The binder covers a patch of strands and loops, rich in both acidic and basic side chains, on a putative beta-ketothiolase beta subunit from Nitrososphaerota. No experiments stand behind what follows: structures and binding effects alike are computational predictions.

Target sequence: MGRCMMMSISREEFVAKLKEGKVLLYRCRRCNNLQLATIVFCRKCNSDEFEVVEEKGEGKVVTFTILYVPPEGYEKYAPYGWAVVRLDSGVNISGFIDVKSAKDLPLNSRVKIVDYDGRGIVLKAEDNTSNSNSSSNSK

Starting antibody Fv: VH: EVKLVESGEGLVKPGGSLKLSCAASGFTFSKYDMSWVRQTPEKRLDWVAYISPSGSVKYYADTVKGRFTISRDNARNTLYLQMSSLKSEDTAMYYCTRIGSRGFKIRFDVWGTGTTVTVSS VL: DIVMTQSQKFMSTSVGDRVSVTCKASQNVASFLAWYQQKSGQSPKVVIYSADNRYSGVPDRFTGSGSGTDFTLTISNVQSEDLAEYFCHQYLNYPYTFGGGTKLEIK

The prefixes H: and L: mark the antibody's heavy and light chains, and unprefixed residues belong to the target. Numbering runs sequentially along each chain and follows no antibody scheme. Each mutant is built on, and compared with, the incumbent, the best design so far.

## Mutant 1: H:Tyr59 and L:Ser50

Were the binder to take on H:tyrosine 59 to histidine and L:serine 50 to glycine, predicted binding would improve. In CDR-H2, H:Tyr59 hydrogen-bonds to the backbones of Arg29 and Arg30, while the smaller histidine keeps the Arg29 bond. L:Ser50 grazes Glu54 and Lys56, and glycine only Lys56. These contacts do not explain the gain, and neither mutation can be credited alone. Both carry forward.

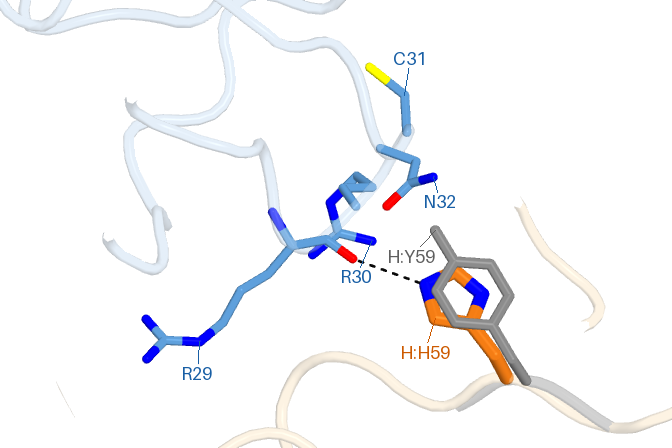
H:tyrosine 59 to histidine near Arg29 and Arg30, with the old side chain gray, the new one orange and target residues blue. Each close-up shows one of several predicted models, with close polar atoms joined by dashes; the description keeps to bonds found in a majority of the models.

## Mutant 2: L:Phe32

The computed effect of L:phenylalanine 32 to leucine on binding is neutral. The CDR-L1 ring lies against Leu34, Val53 and Glu55. Leucine reaches only Val53, which H:Lys105 stops touching. A smaller hydrophobic group seems adequate here, but the incumbent stays.

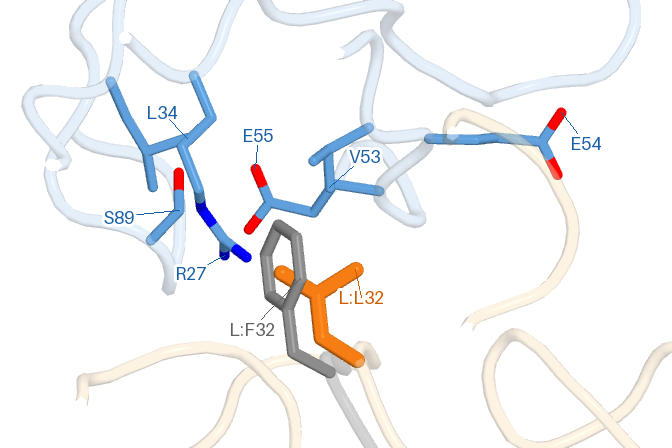
L:phenylalanine 32 to leucine, with Leu34, Val53 and Glu55.

## Mutant 3: H:Gly103

Set against the incumbent, H:glycine 103 to serine is predicted to bind better. This CDR-H3 glycine has no lasting contact with the target, whereas serine hydrogen-bonds to Glu13 on a helix. A hydroxyl suits a carboxylate partner, which plausibly accounts for the gain. The serine is kept.

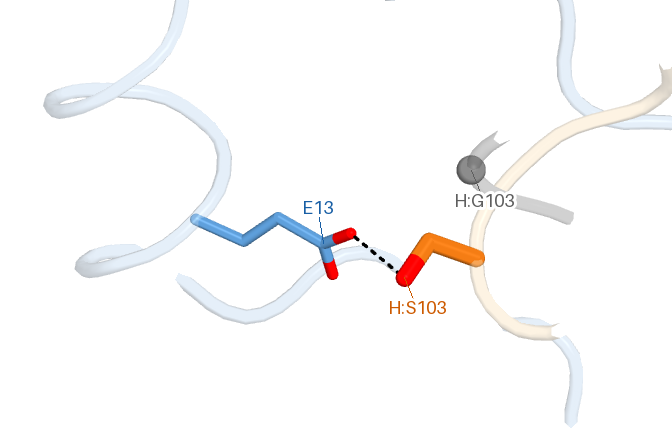
H:glycine 103 to serine, with Glu13.

## Mutant 4: L:Gly50 and L:Tyr96

Changing L:glycine 50 to glutamate and L:tyrosine 96 to glutamate would bring a large loss of predicted binding. L:Glu50 presses a negative charge against Glu54. In CDR-L3, L:Glu96 gives up the tyrosine's hydrogen bonds to Arg27 and Asn32, and elsewhere L:Ser31 lets go of Lys56. Repulsion and lost bonds may both contribute. Neither mutation is kept.

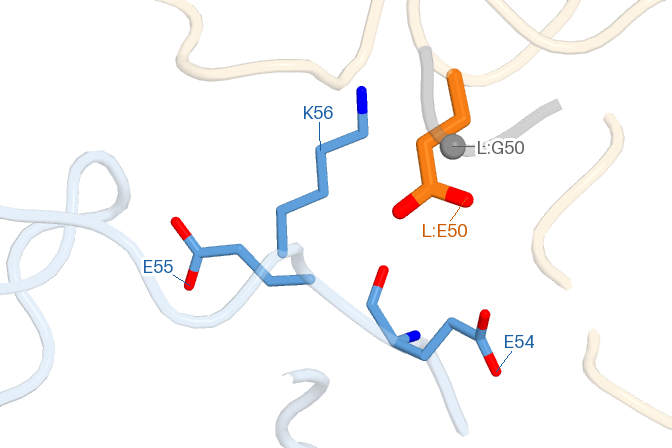
L:glycine 50 to glutamate, with Glu54, Glu55 and Lys56.

## Mutant 5: L:Ser31 and L:Asn93

The modelled effect of L:serine 31 to glutamine with L:asparagine 93 to tyrosine is strongly detrimental. The longer glutamine trades serine's hydrogen bond to the Lys56 backbone for one to Asp88. Nearby, L:Asn28 loses its Asp88 bond and L:Ala30 leaves Ser89, suggesting a disturbed CDR-L1. L:Tyr93, like the asparagine, only skims the target. The incumbent stands.

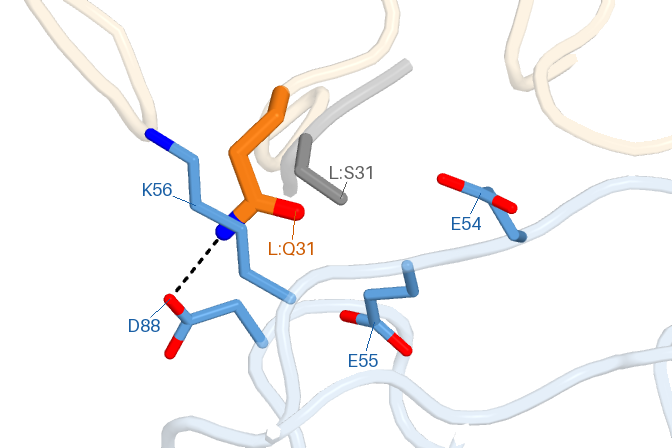
L:serine 31 to glutamine, with Lys56 and Asp88.

## Mutant 6: H:Lys105

The H:lysine 105 to asparagine mutant is judged equivalent to the incumbent in predicted binding. This CDR-H3 lysine rests on Glu51 and pairs backbone to backbone with Val52, but its charge sits near Arg29. Asparagine keeps both contacts, removes the charge, hydrogen-bonds to Glu51 and touches Val53. These apparent benefits bring no clear gain, so lysine stays.

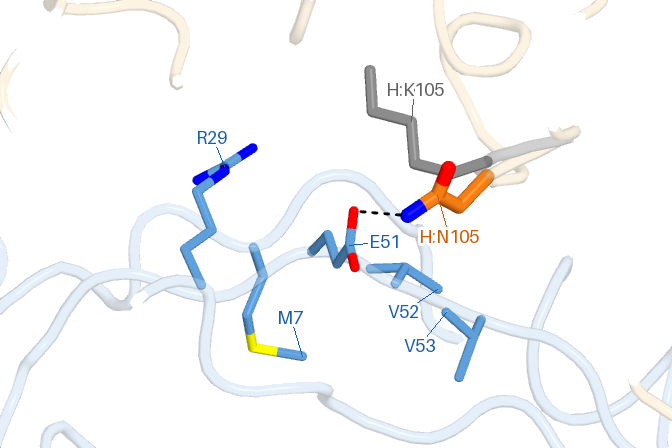
H:lysine 105 to asparagine, with Arg29, Glu51, Val52 and Val53.

## Mutant 7: H:Lys105

Were the binder to take on H:lysine 105 to threonine, the expected result would be better binding. Like asparagine, threonine removes the charge near Arg29, hydrogen-bonds to Glu51 and preserves the backbone pairing. It also makes a further hydrogen bond to the Val52 backbone, while the L:Leu92 backbone gains one to Arg27. Since asparagine is neutral, these extra bonds or threonine's strand-favoring branched shape are likelier causes than charge removal alone. Threonine joins the incumbent.

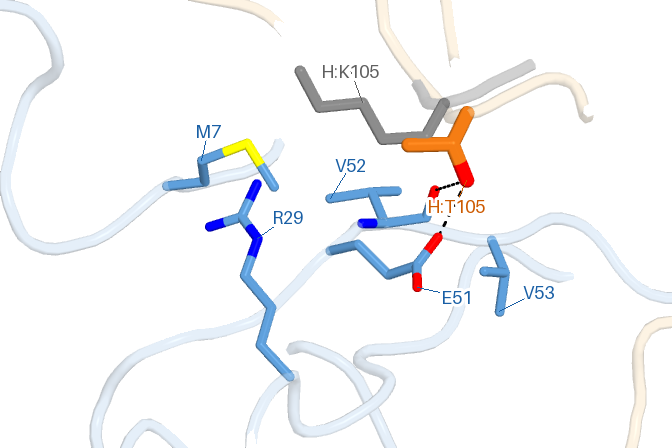
H:lysine 105 to threonine, with Arg29, Glu51 and Val52.

## Mutant 8: H:Ser56 and L:Asn93

Together, H:serine 56 to arginine and L:asparagine 93 to serine have a neutral predicted effect. In CDR-H2, a hydrogen bond to Glu49 becomes a salt bridge. L:Ser93 brushes Asn32 as asparagine does, and L:Leu92 loses its Arg27 bond. The salt bridge may only repay the cost of stripping water from its charges. Neither mutation carries forward.

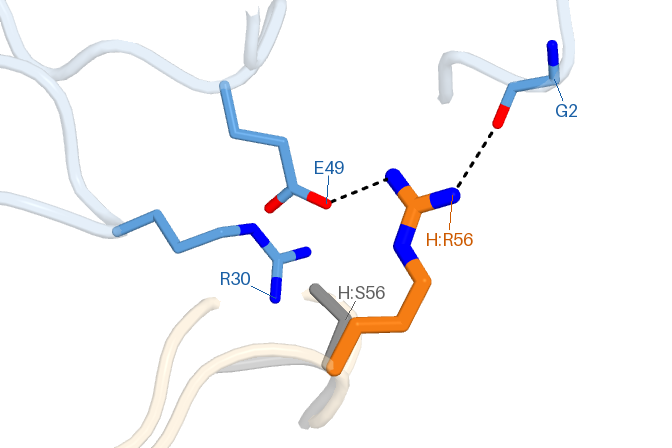
H:serine 56 to arginine, with Arg30 and Glu49.

## Mutant 9: H:Phe104 and L:Asn28

The mutant combining H:phenylalanine 104 to arginine and L:asparagine 28 to lysine is predicted to bind worse. The CDR-H3 ring nestles against Lys17, Leu24, Val52 and Glu54. Arginine exchanges that packing for salt bridges to Glu13 and Glu54, close to the positive Lys17. L:Lys28 loses the bond to the Asp88 backbone and approaches Lys60 and Arg110. Either site could be responsible, and both mutations are dropped.

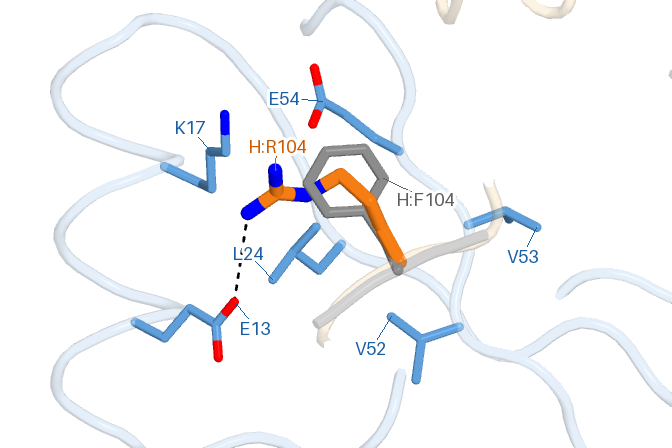
H:phenylalanine 104 to arginine, with Glu13, Lys17, Leu24, Val52 and Glu54.

## Mutant 10: L:Ala30

Changing L:alanine 30 to leucine would sharply reduce predicted binding. Both side chains sit against Asp88 and Ser89, so the added bulk finds no new partner. Meanwhile L:Asn28 loses its Asp88 bond, H:Val57 its packing against Arg29, and H:His59 its packing against Arg30. Leucine probably overfills the space and shifts the binder. Alanine stays.

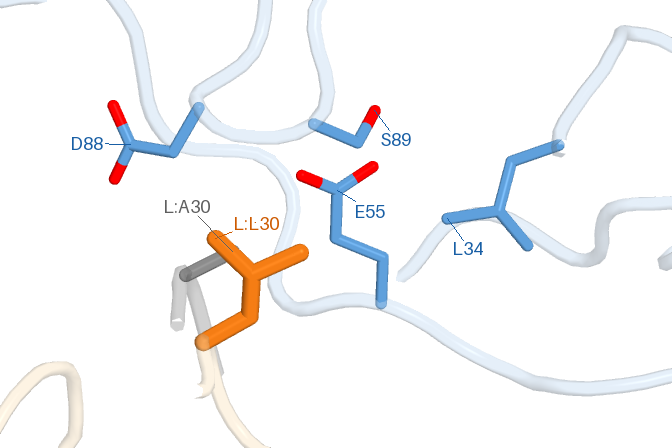
L:alanine 30 to leucine, with Asp88 and Ser89.

## Mutant 11: L:Tyr91

The computed effect of L:tyrosine 91 to tryptophan is detrimental. This CDR-L3 residue keeps its backbone hydrogen bond to Arg27 and now reaches Val53, while framework L:Ser67 switches from Asp88 to Glu58. The larger ring may nudge the light chain out of position. Tyrosine is retained.

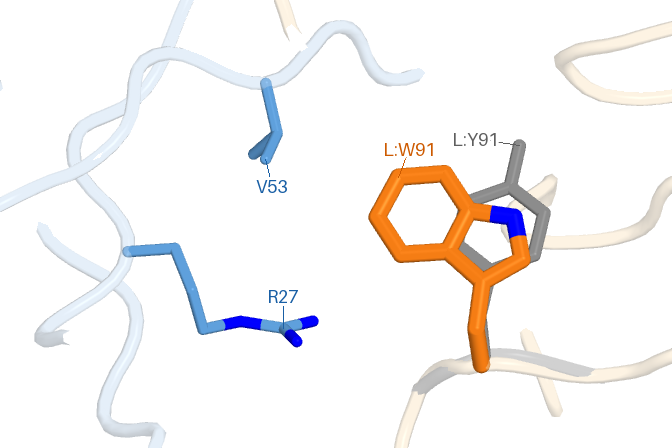
L:tyrosine 91 to tryptophan, with Arg27 and Val53.

## Mutant 12: H:Asp33

Against the incumbent, H:aspartate 33 to tyrosine is judged far worse in predicted binding. The CDR-H1 aspartate forms a salt bridge with Arg29, which a bulky neutral ring cannot reproduce. That loss is a likely cause, but the mutant cannot be placed reliably on the target, so its contacts are unknown. Aspartate stays.

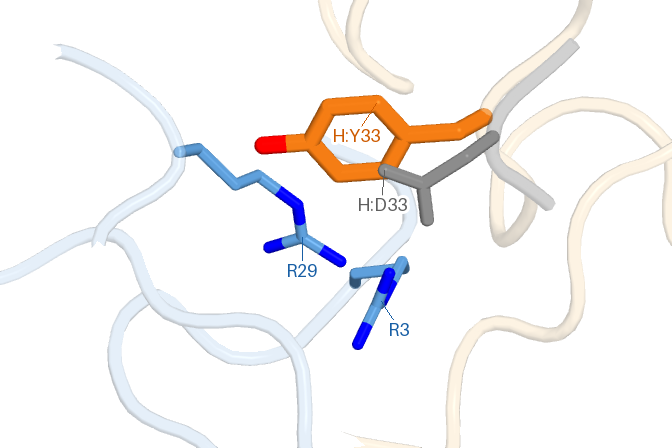
H:aspartate 33 to tyrosine, overlaid on the incumbent's pose, with Arg3 and Arg29.

## Mutant 13: L:Tyr91

Were the binder to take on L:tyrosine 91 to glycine, modelled binding would fall steeply. The backbone bond to Arg27 survives, yet H:Phe104 comes away from Lys17 and Leu24, and H:His59 from Arg30. With tryptophan also unfavorable, a tyrosine-sized ring may be what supports the surrounding loops. The incumbent is unchanged.

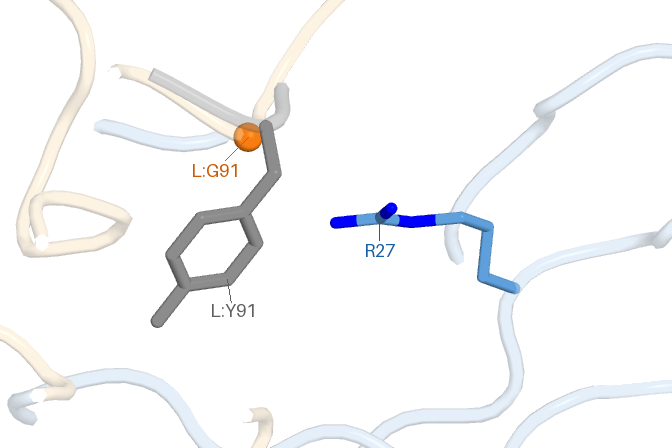
L:tyrosine 91 to glycine, with Arg27.

## Mutant 14: L:Asp52 and L:Tyr91

The predicted effect of L:aspartate 52 to threonine with L:tyrosine 91 to phenylalanine is severely detrimental. In CDR-L2, aspartate forms salt bridges with Lys22 and Lys56, whereas uncharged threonine holds neither. Other light-chain hydrogen bonds to Lys56 and Asp88 also vanish, while L:Phe91 keeps the backbone bond to Arg27. The lost bridges are the likelier cause, though the missing tyrosine hydroxyl could matter too. Both mutations are discarded.

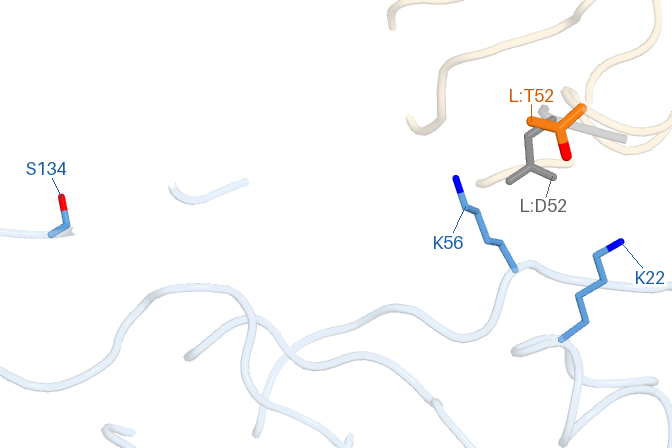
L:aspartate 52 to threonine, with Lys22 and Lys56.

## Mutant 15: H:Arg107

The H:arginine 107 to alanine mutant is computed to bind worse than the incumbent. This CDR-H3 arginine forms a salt bridge with Glu51 despite lying near Arg27. Alanine reaches neither, and H:Thr105 no longer rests against Glu51. The attraction apparently outweighs the repulsion, and arginine remains.

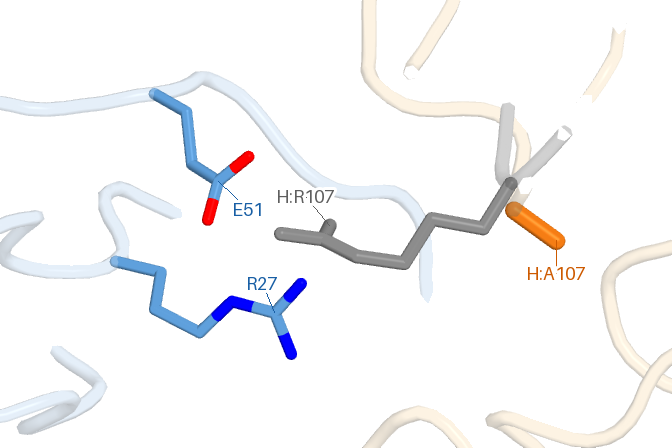
H:arginine 107 to alanine, with Arg27 and Glu51.

## Mutant 16: L:Asn93

Changing L:asparagine 93 to tyrosine would leave predicted binding about the same. A glancing contact with Asn32 disappears, as does the bond from L:Leu92 to Arg27. This tolerance points to L:Gln31 as the main problem in mutant 5, although the incumbent has since changed. Asparagine stays.

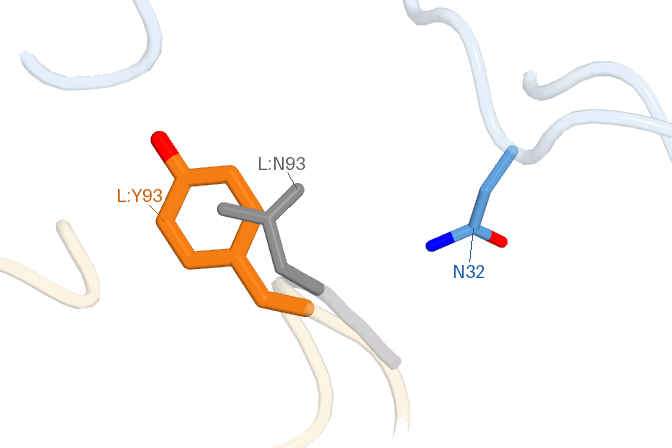
L:asparagine 93 to tyrosine, with Asn32.

## The resulting design

The best design is mutant 7, which carries H:His59, H:Ser103, H:Thr105 and L:Gly50. It is predicted to bind far better than the starting antibody, and its interface is modelled with confidence.

Final sequence: VH: EVKLVESGEGLVKPGGSLKLSCAASGFTFSKYDMSWVRQTPEKRLDWVAYISPSGSVKHYADTVKGRFTISRDNARNTLYLQMSSLKSEDTAMYYCTRIGSRSFTIRFDVWGTGTTVTVSS VL: DIVMTQSQKFMSTSVGDRVSVTCKASQNVASFLAWYQQKSGQSPKVVIYGADNRYSGVPDRFTGSGSGTDFTLTISNVQSEDLAEYFCHQYLNYPYTFGGGTKLEIK

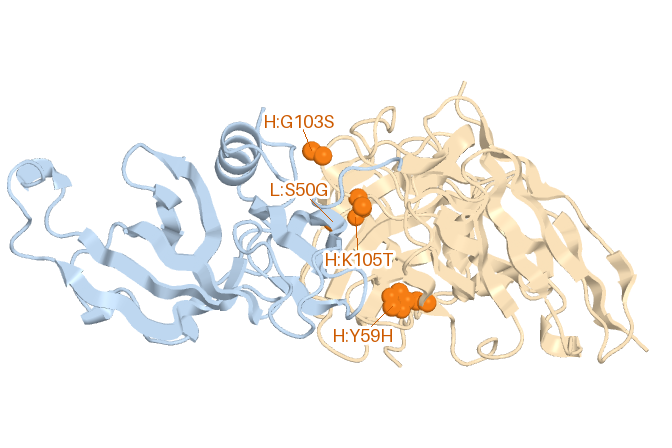
The whole final complex, with the target pale blue, the binder pale orange and side chains that differ from the start as orange spheres.

## What this target wants

The predictions favor charges matched to their local partners: acids at H:Asp33 for Arg29 and probably at L:Asp52 for Lys22 and Lys56, and a base at H:Arg107 for Glu51.

In CDR-H3 they favor small hydroxyl side chains flanking an aromatic ring. H:Thr105 bonds to Glu51 and the Val52 backbone, and H:Phe104 covers Leu24 and Val52. H:Ser103 helps when introduced, although its Glu13 bond is not a steady feature of the final model.

On the light chain, they favor small residues at L:Ala30 and probably L:Ser31, and tyrosine over glycine or tryptophan at L:Tyr91. There is more latitude at L:Phe32, H:Ser56 and L:Asn93, where substitutions can be tolerated without predicted gain.

The predictions argue against adding bulk beside Asp88 and Ser89 and against removing existing salt bridges. Less certainly, since the evidence comes from paired mutations, they also discourage placing an acid against Glu54 or a base near Lys17, Lys60 or Arg110.